# Mutating a minibinder against a Thermotogota cupin

The target is a cupin from Thermotogota, possibly a single domain of the protein.

Target sequence: MKAKIFKNIFENMAGQDITVHGGTYIKIAEIENLEGEPEIHESYTDVYIVIGGKGILYIGEKLKSLVEISRGELRGKEIEDAERFELSKDSIVVIPHGTAHKLDVKGKMKLIVLKVKS

Starting binder sequence: QAAEASRRGNRVEIVIPLKTPESAEDFREAGKLLRDIADPVGMEVDADGNARISIDLRKLRERAAAQ

Every structure and effect described here comes from computational prediction, and none has been measured.

## Asp36→Ser + Ile53→Gln + Arg61→Met

With these three binder mutations, predicted binding weakens sharply, and the complex can no longer be modelled with confidence.

In the starting design, Asp36 in helix 1 only grazes the target's Lys7. Ile53 in strand 4 rests against target Leu114, and Arg61 in helix 2 forms a salt bridge with target Asp90. Glutamine puts a polar amide at a hydrophobic contact, and methionine cannot pair with a negative charge. Either could be costly, but simultaneous mutations do not reveal their separate shares. The starting design remains the current lead.

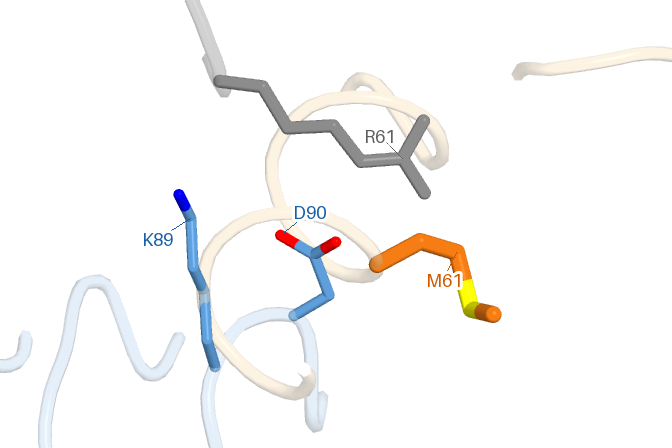
Arg61→Met near target Lys89 and Asp90, laid onto the earlier design's pose, with the old side chain gray, the new one orange and target residues blue. Dashes in these pictures mark polar contacts in a single prediction; some don't hold up in repeat predictions, and the text doesn't count them.

## Ala3→Thr + Leu33→Val + Met43→Phe

On the matter of this trio, predicted binding is essentially unaffected.

Loop residue 3 trades a faint contact with target Val94 for a firmer one with Pro96. In helix 1, the shorter Val33 still reaches target Val20, as leucine did. In strand 3, methionine only brushes target Thr24 and Ile26, whereas phenylalanine settles against Leu114. Meanwhile, binder Gln67 stops lying against target Phe10. Gains and losses may cancel, and the mutations are not kept.

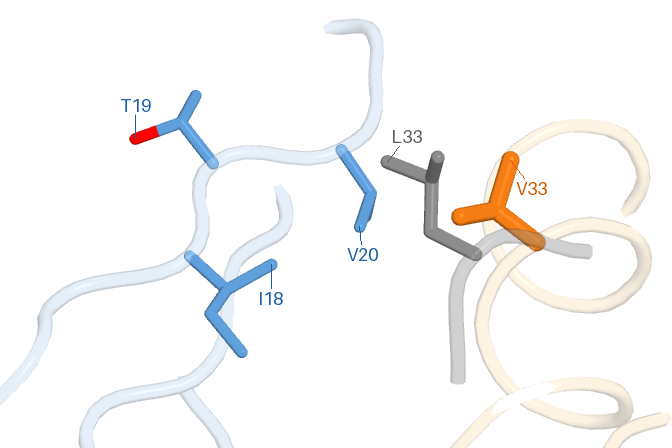
Leu33→Val beside target Ile18, Thr19 and Val20.

## Ile14→Leu + Lys19→Val + Ser23→Glu

This mutant shows diminished binding in the prediction and is set aside.

In strand 2, Leu14 keeps isoleucine's contacts with target Val47 and Val94 and adds Ile92. In helix 1, Glu23 lies against target Lys117 and Ser118, where serine only skims Lys117. However, shortening loop residue Lys19 to valine removes its contact with target Ser118, and binder Ile37 loses target Lys7. The lost reach at 19 may matter, as may leucine's weaker preference for strands. New contacts alone do not guarantee a better design.

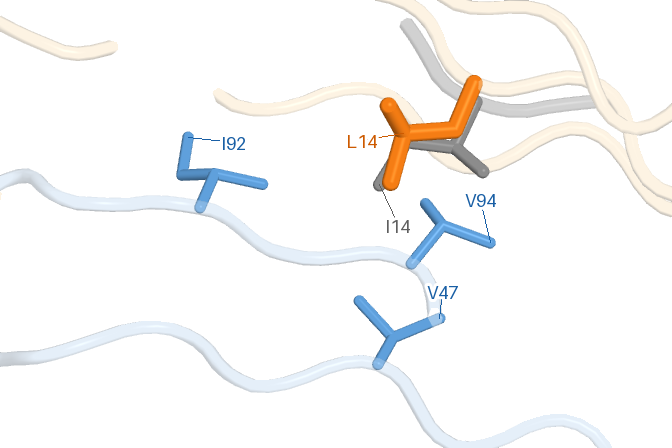
Ile14→Leu among target Val47, Ile92 and Val94.

## Asp26→His + Met43→Val + Gln67→Arg

The variant with these mutations is predicted to bind less strongly than the current lead, which stays.

Asp26 in helix 1 hovers by the target loop from His21 to Thr24, and histidine makes a firmer contact with His21. Val43 lacks even methionine's faint contacts. At the binder's end, Arg67 stays against target Glu11 but gives up glutamine's contact with Phe10 and its hydrogen bond to that residue's backbone. Binder Leu34 gains target Leu114, while Ile37 loses Lys7. The missing hydrogen bond is one possible cost among several.

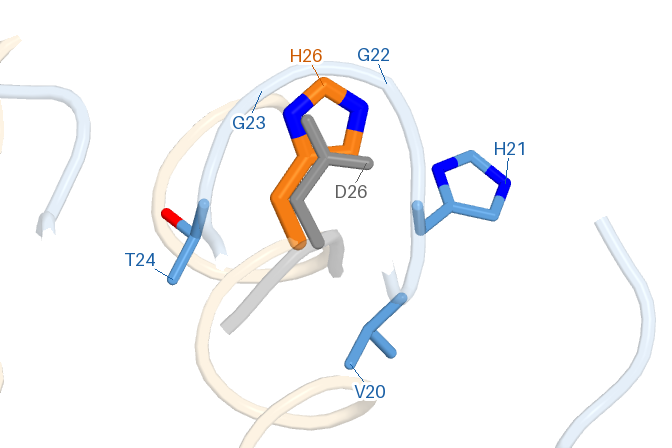
Asp26→His beside the target loop from Val20 to Thr24.

## Val41→Ala

Checked in silico, Val41→Ala looks like a downgrade, and it is dropped.

Val41 in strand 3 lightly touches target Ile49 and Leu114, and alanine holds neither. Elsewhere, binder Ile37 loses target Lys7, and Leu60 and Arg63 both lose Phe10. Because this mutation comes alone, the effect belongs to it, although the mechanism is uncertain. Valine's branched side chain suits a strand and may support the binder's fold while filling space beside a hydrophobic target surface.

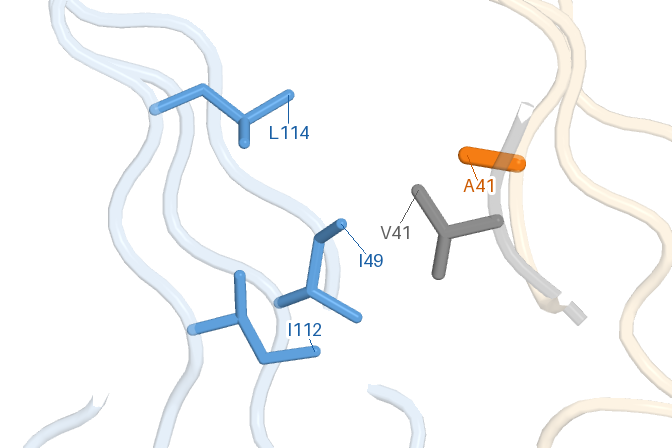
Val41→Ala near target Ile49, Ile112 and Leu114.

## Leu18→Ile + Asp26→Asn + Phe27→His

If these mutations are made, binding to the target is expected to be poorer.

Loop residue 18 loses its contact with target Ser118, while Asn26 moves against target His21 and Gly22. In helix 1, His27 retains phenylalanine's contact with target Val116, adds Lys117, and hydrogen-bonds to Thr24 and the Lys117 backbone. Binder Ile37 again loses Lys7. Polar groups must shed water to form such bonds, so they may not repay the loss of a hydrophobic ring or of the Leu18 contact. The current lead is unchanged.

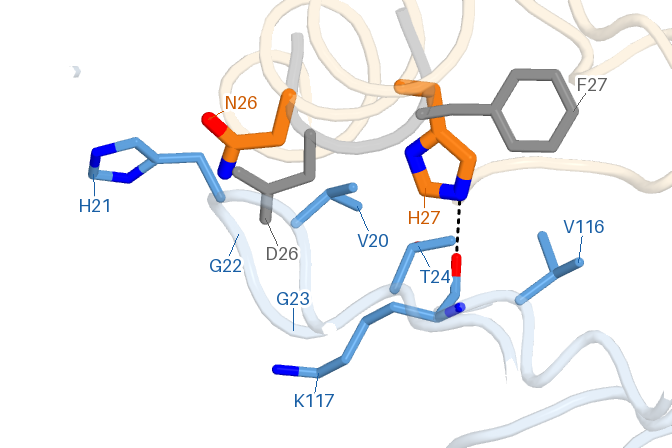
Asp26→Asn and Phe27→His near the target's Val20 to Thr24 loop, Val116 and Lys117.

## Ala64→Pro

With Ala64→Pro, predicted binding holds steady, and the mutation is not adopted.

Alanine, late in helix 2, only grazes target Phe10 and Ile51, and proline makes no lasting contact. Proline tends to disrupt helices, but may be tolerated this near the chain's end. Binder Ile37 loses target Lys7, and Leu60 and Arg63 lose Phe10. These same losses accompany Val41→Ala, so they probably do not explain that candidate's decline by themselves.

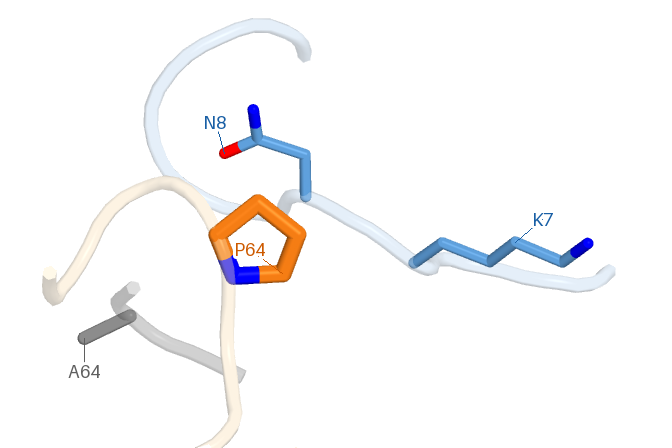
Ala64→Pro near target Lys7 and Asn8, with the old binder laid onto the new pose.

## Leu33→Phe + Ile55→Thr + Leu57→Met

As for this combination, computed binding is about the same, so the current lead stands.

Phe33 meets target Val20 just as leucine and valine do, suggesting that the site accepts hydrophobic side chains of various sizes. In strand 4, Ile55 sits against target Ile49 and Ile92, but the more polar threonine only brushes Ile49. In helix 2, Met57 reaches target Ile49 and Asp90, where leucine merely skims Ile92, so it may cover what position 55 gives up. Binder Ile37 loses Lys7 here too.

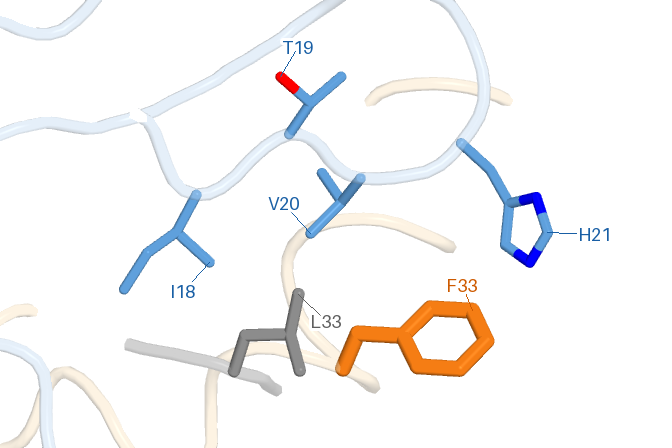
Leu33→Phe beside target Ile18, Thr19, Val20 and His21.

## Ala2→Leu + Ile14→Val + Ser23→Ala

In this mutant, predicted binding is preserved, and nothing is carried forward.

Loop residue 2 stays clear of the target as either amino acid, and Ala23 grazes target Lys117 much as serine does. Val14 keeps target Val94 but no longer reaches Val47. Like isoleucine, valine is hydrophobic and branches next to the backbone, which may explain why strand 2 accepts it.

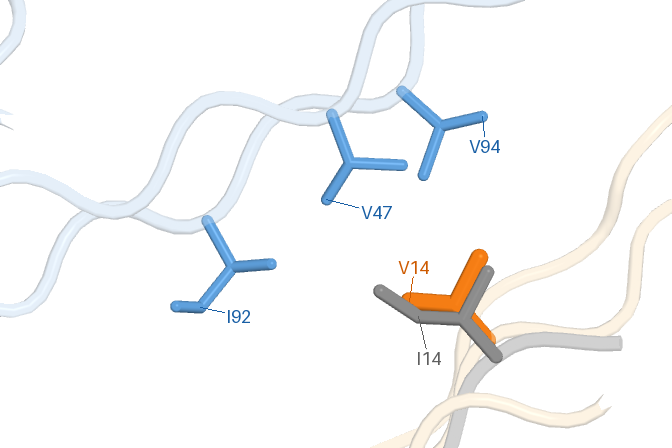
Ile14→Val facing target Val47, Ile92 and Val94.

## Arg61→Gln

The Arg61→Gln variant is predicted to bind about as strongly as the current lead and does not replace it.

Glutamine stays against target Asp90 and exchanges the salt bridge for a hydrogen bond. A positive charge therefore seems dispensable here, at least when a neutral donor takes its place. This also casts suspicion on Ile53→Gln in the first candidate, although Met61 could not have made the substitute bond.

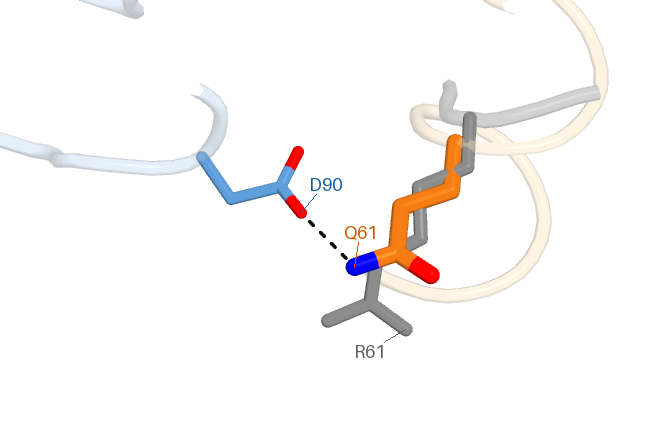
Arg61→Gln opposite target Asp90.

## Ser23→Glu

Modelled on its own, Ser23→Glu looks like an upgrade, and this candidate becomes the current lead.

Serine only just reaches target Lys117, whereas the longer glutamate lies against both Lys117 and Ser118. Its negative charge may suit the nearby lysine, though no salt bridge is seen. Since this mutation helps alone, the earlier decline with Ile14→Leu + Lys19→Val + Ser23→Glu probably traces to one or both of its companions.

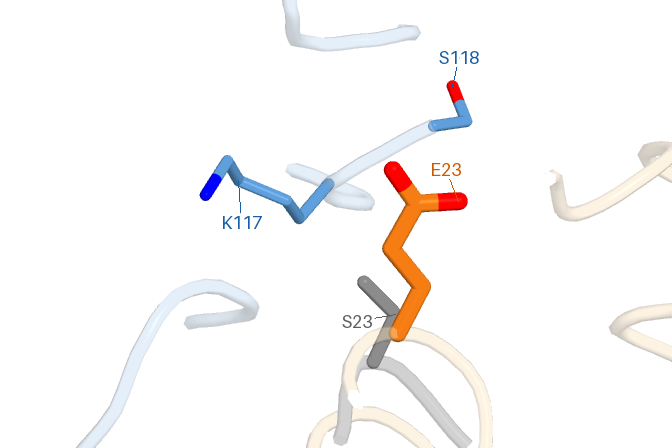
Ser23→Glu beside target Lys117 and Ser118.

## Ala5→Gln

If Ala5→Gln is added to the new lead, binding is expected to be comparable.

In strand 1, alanine skims target Val94, and glutamine skims both Val94 and Ile92. Further away, binder Glu29 gains target Val20 and Leu33 gains Ile18. Binder Lys19 and Arg61 ease away from target Ser118 and Asp90, respectively, and Asp26 loses a hydrogen bond that the current lead makes to the target's Gly23 backbone. These shifts appear to balance, and Ala5 stays.

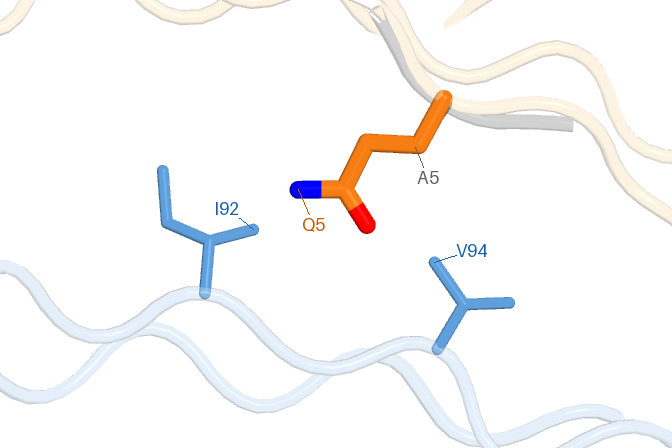
Ala5→Gln near target Ile92 and Val94.

## Glu4→Ala + Ala30→Leu + Ser54→Ala

With these mutations, predicted binding improves, and all three join Glu23 in the current lead.

Positions 4 and 54, in strands 1 and 4, have no stable target contact before or after. In helix 1, Ala30 touches target Val20 and Thr24, while leucine also reaches Ile18, Thr19 and Ile26, apparently filling a largely hydrophobic hollow. Binder Asp26 leaves target Gly22 and Gly23 to hydrogen-bond with His21 and the Thr24 backbone. Binder Glu29 gains target Val20 as Leu33 loses it. Leu30 is the likeliest contributor, but it is never tested alone.

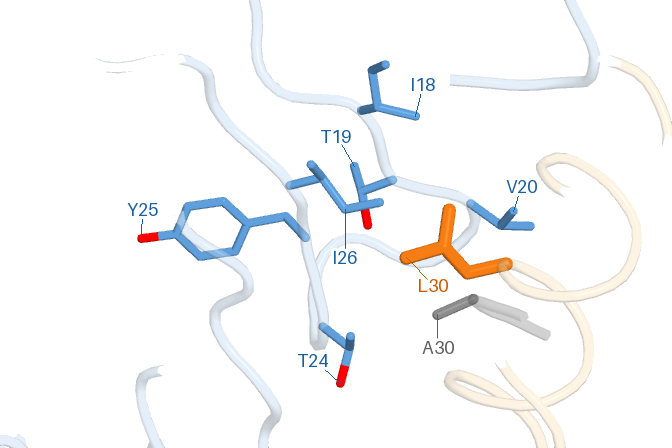
Ala30→Leu among target Ile18, Thr19, Val20, Thr24, Tyr25 and Ile26.

## Ala5→Gln + Asp26→Glu + Ile37→Phe

On this set of mutations, the prediction is that binding suffers, so none is kept.

Gln5 again only brushes target Ile92 and Val94. In helix 1, Phe37 extends isoleucine's contact with target Phe6 to Lys7, Asn8 and Ile9, with a backbone hydrogen bond to Ile9. Glu26, however, loses aspartate's hydrogen bonds to target His21 and Thr24 and retains only glancing contacts. The charge is unchanged, so the extra length may spoil the geometry, though a cost from the bulky Phe37 cannot be excluded.

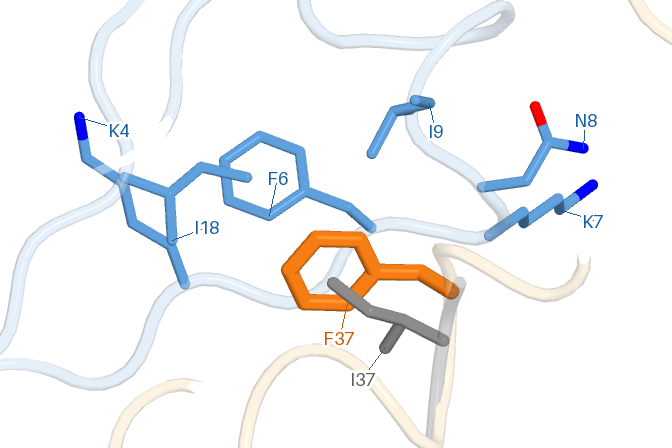
Ile37→Phe near target Phe6, Lys7, Asn8 and Ile9.

## Glu23→Gln + Asp26→Asn + Arg63→Ala

This mutant's predicted binding is greatly diminished, and the current lead stays.

Gln23 keeps the contacts with target Lys117 and Ser118 but lacks the charge. Asn26 turns from target His21 and Thr24 to Gly22, hydrogen-bonding to its backbone. In helix 2, Ala63 touches target Phe6 in place of arginine's Asn8 and Phe10. Binder Lys19 also loses target Ser118, and Glu29 loses His21. Neutralizing two acids near target Lys117 and His21 may be costly, but that cannot be separated from the loss of Arg63.

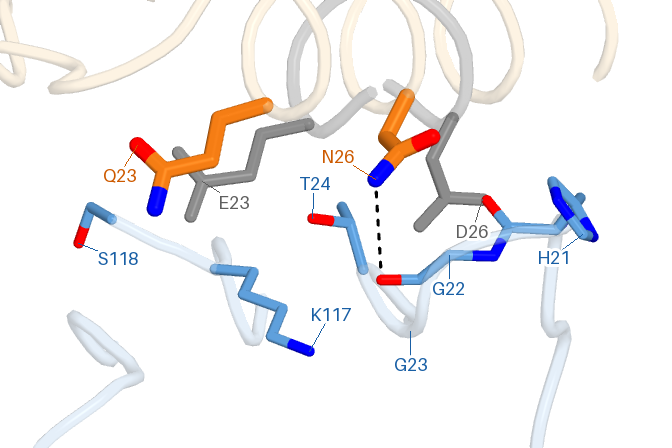
Glu23→Gln and Asp26→Asn near the target's His21 to Thr24 loop, Lys117 and Ser118.

## Ile14→Gln + Leu18→Glu + Phe27→Pro

This variant is predicted to bind far less strongly, yields no reliable modelled complex, and is discarded.

In the current lead, Ile14 rests on target Val47 and Val94, Leu18 on Ser118, and Phe27 on Val116. The mutations replace the first two hydrophobic side chains with a polar and a charged one, and put proline into helix 1. Any of these could undermine the interface or the fold.

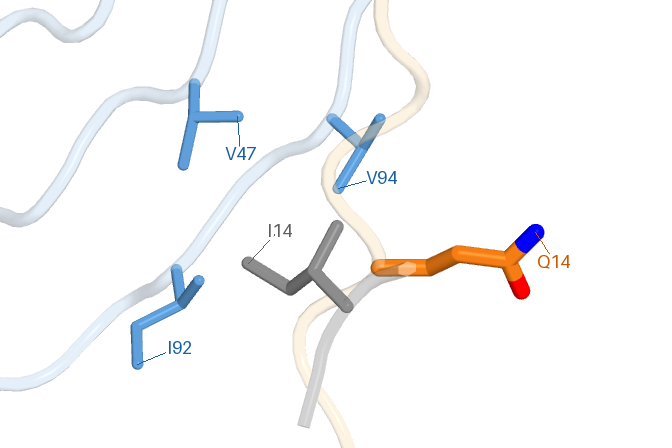
Ile14→Gln near target Val47, Ile92 and Val94, laid onto the earlier design's pose.

## The best design and what the target wants

The best design carries Glu4→Ala + Ser23→Glu + Ala30→Leu + Ser54→Ala. It is predicted to bind far better than the starting design, with a confidently modelled interface.

Final binder sequence: QAAAASRRGNRVEIVIPLKTPEEAEDFRELGKLLRDIADPVGMEVDADGNARIAIDLRKLRERAAAQ

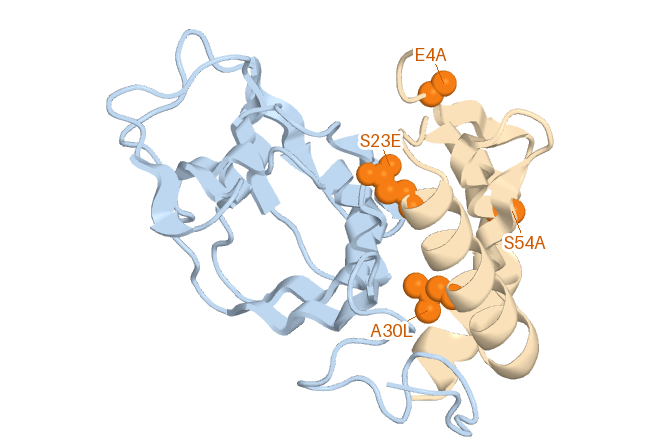
The whole final complex, with the target pale blue, the binder pale orange and side chains that differ from the start as orange spheres.

The predictions favor hydrophobic side chains against the target's strands. Binder Val12, Ile14 and Ile16 cover target Ile92, Val47, Val94, Thr45 and Val116, while Ile53 and Ile55 meet Leu114 and Ile49. From helix 1, Phe27 covers target Val116, Leu34 meets Ile26, and a leucine at 30 fills the space by Ile18 and Val20. Binder Ile37 and Ala38 meet target Phe6 and Ile9, and Leu60, Arg63, Ala64 and Gln67 gather around Phe10.

At the polar edges, the predictions favor glutamate at 23 beside target Lys117, and aspartate at 26 for hydrogen bonds to His21 and Thr24. Binder Leu18 and Lys19 hold target Ser118. Opposite target Asp90, either arginine or glutamine serves at 61. Position 33 appears flexible about hydrophobic size, and position 14 seems to accept valine.

The clearest change to avoid is shrinking Val41 to alanine. The predictions also lean against replacing Asp26, Leu18, Lys19 or Phe27, and against polar residues at 14 or 53, although that evidence comes only from candidates with several mutations at once.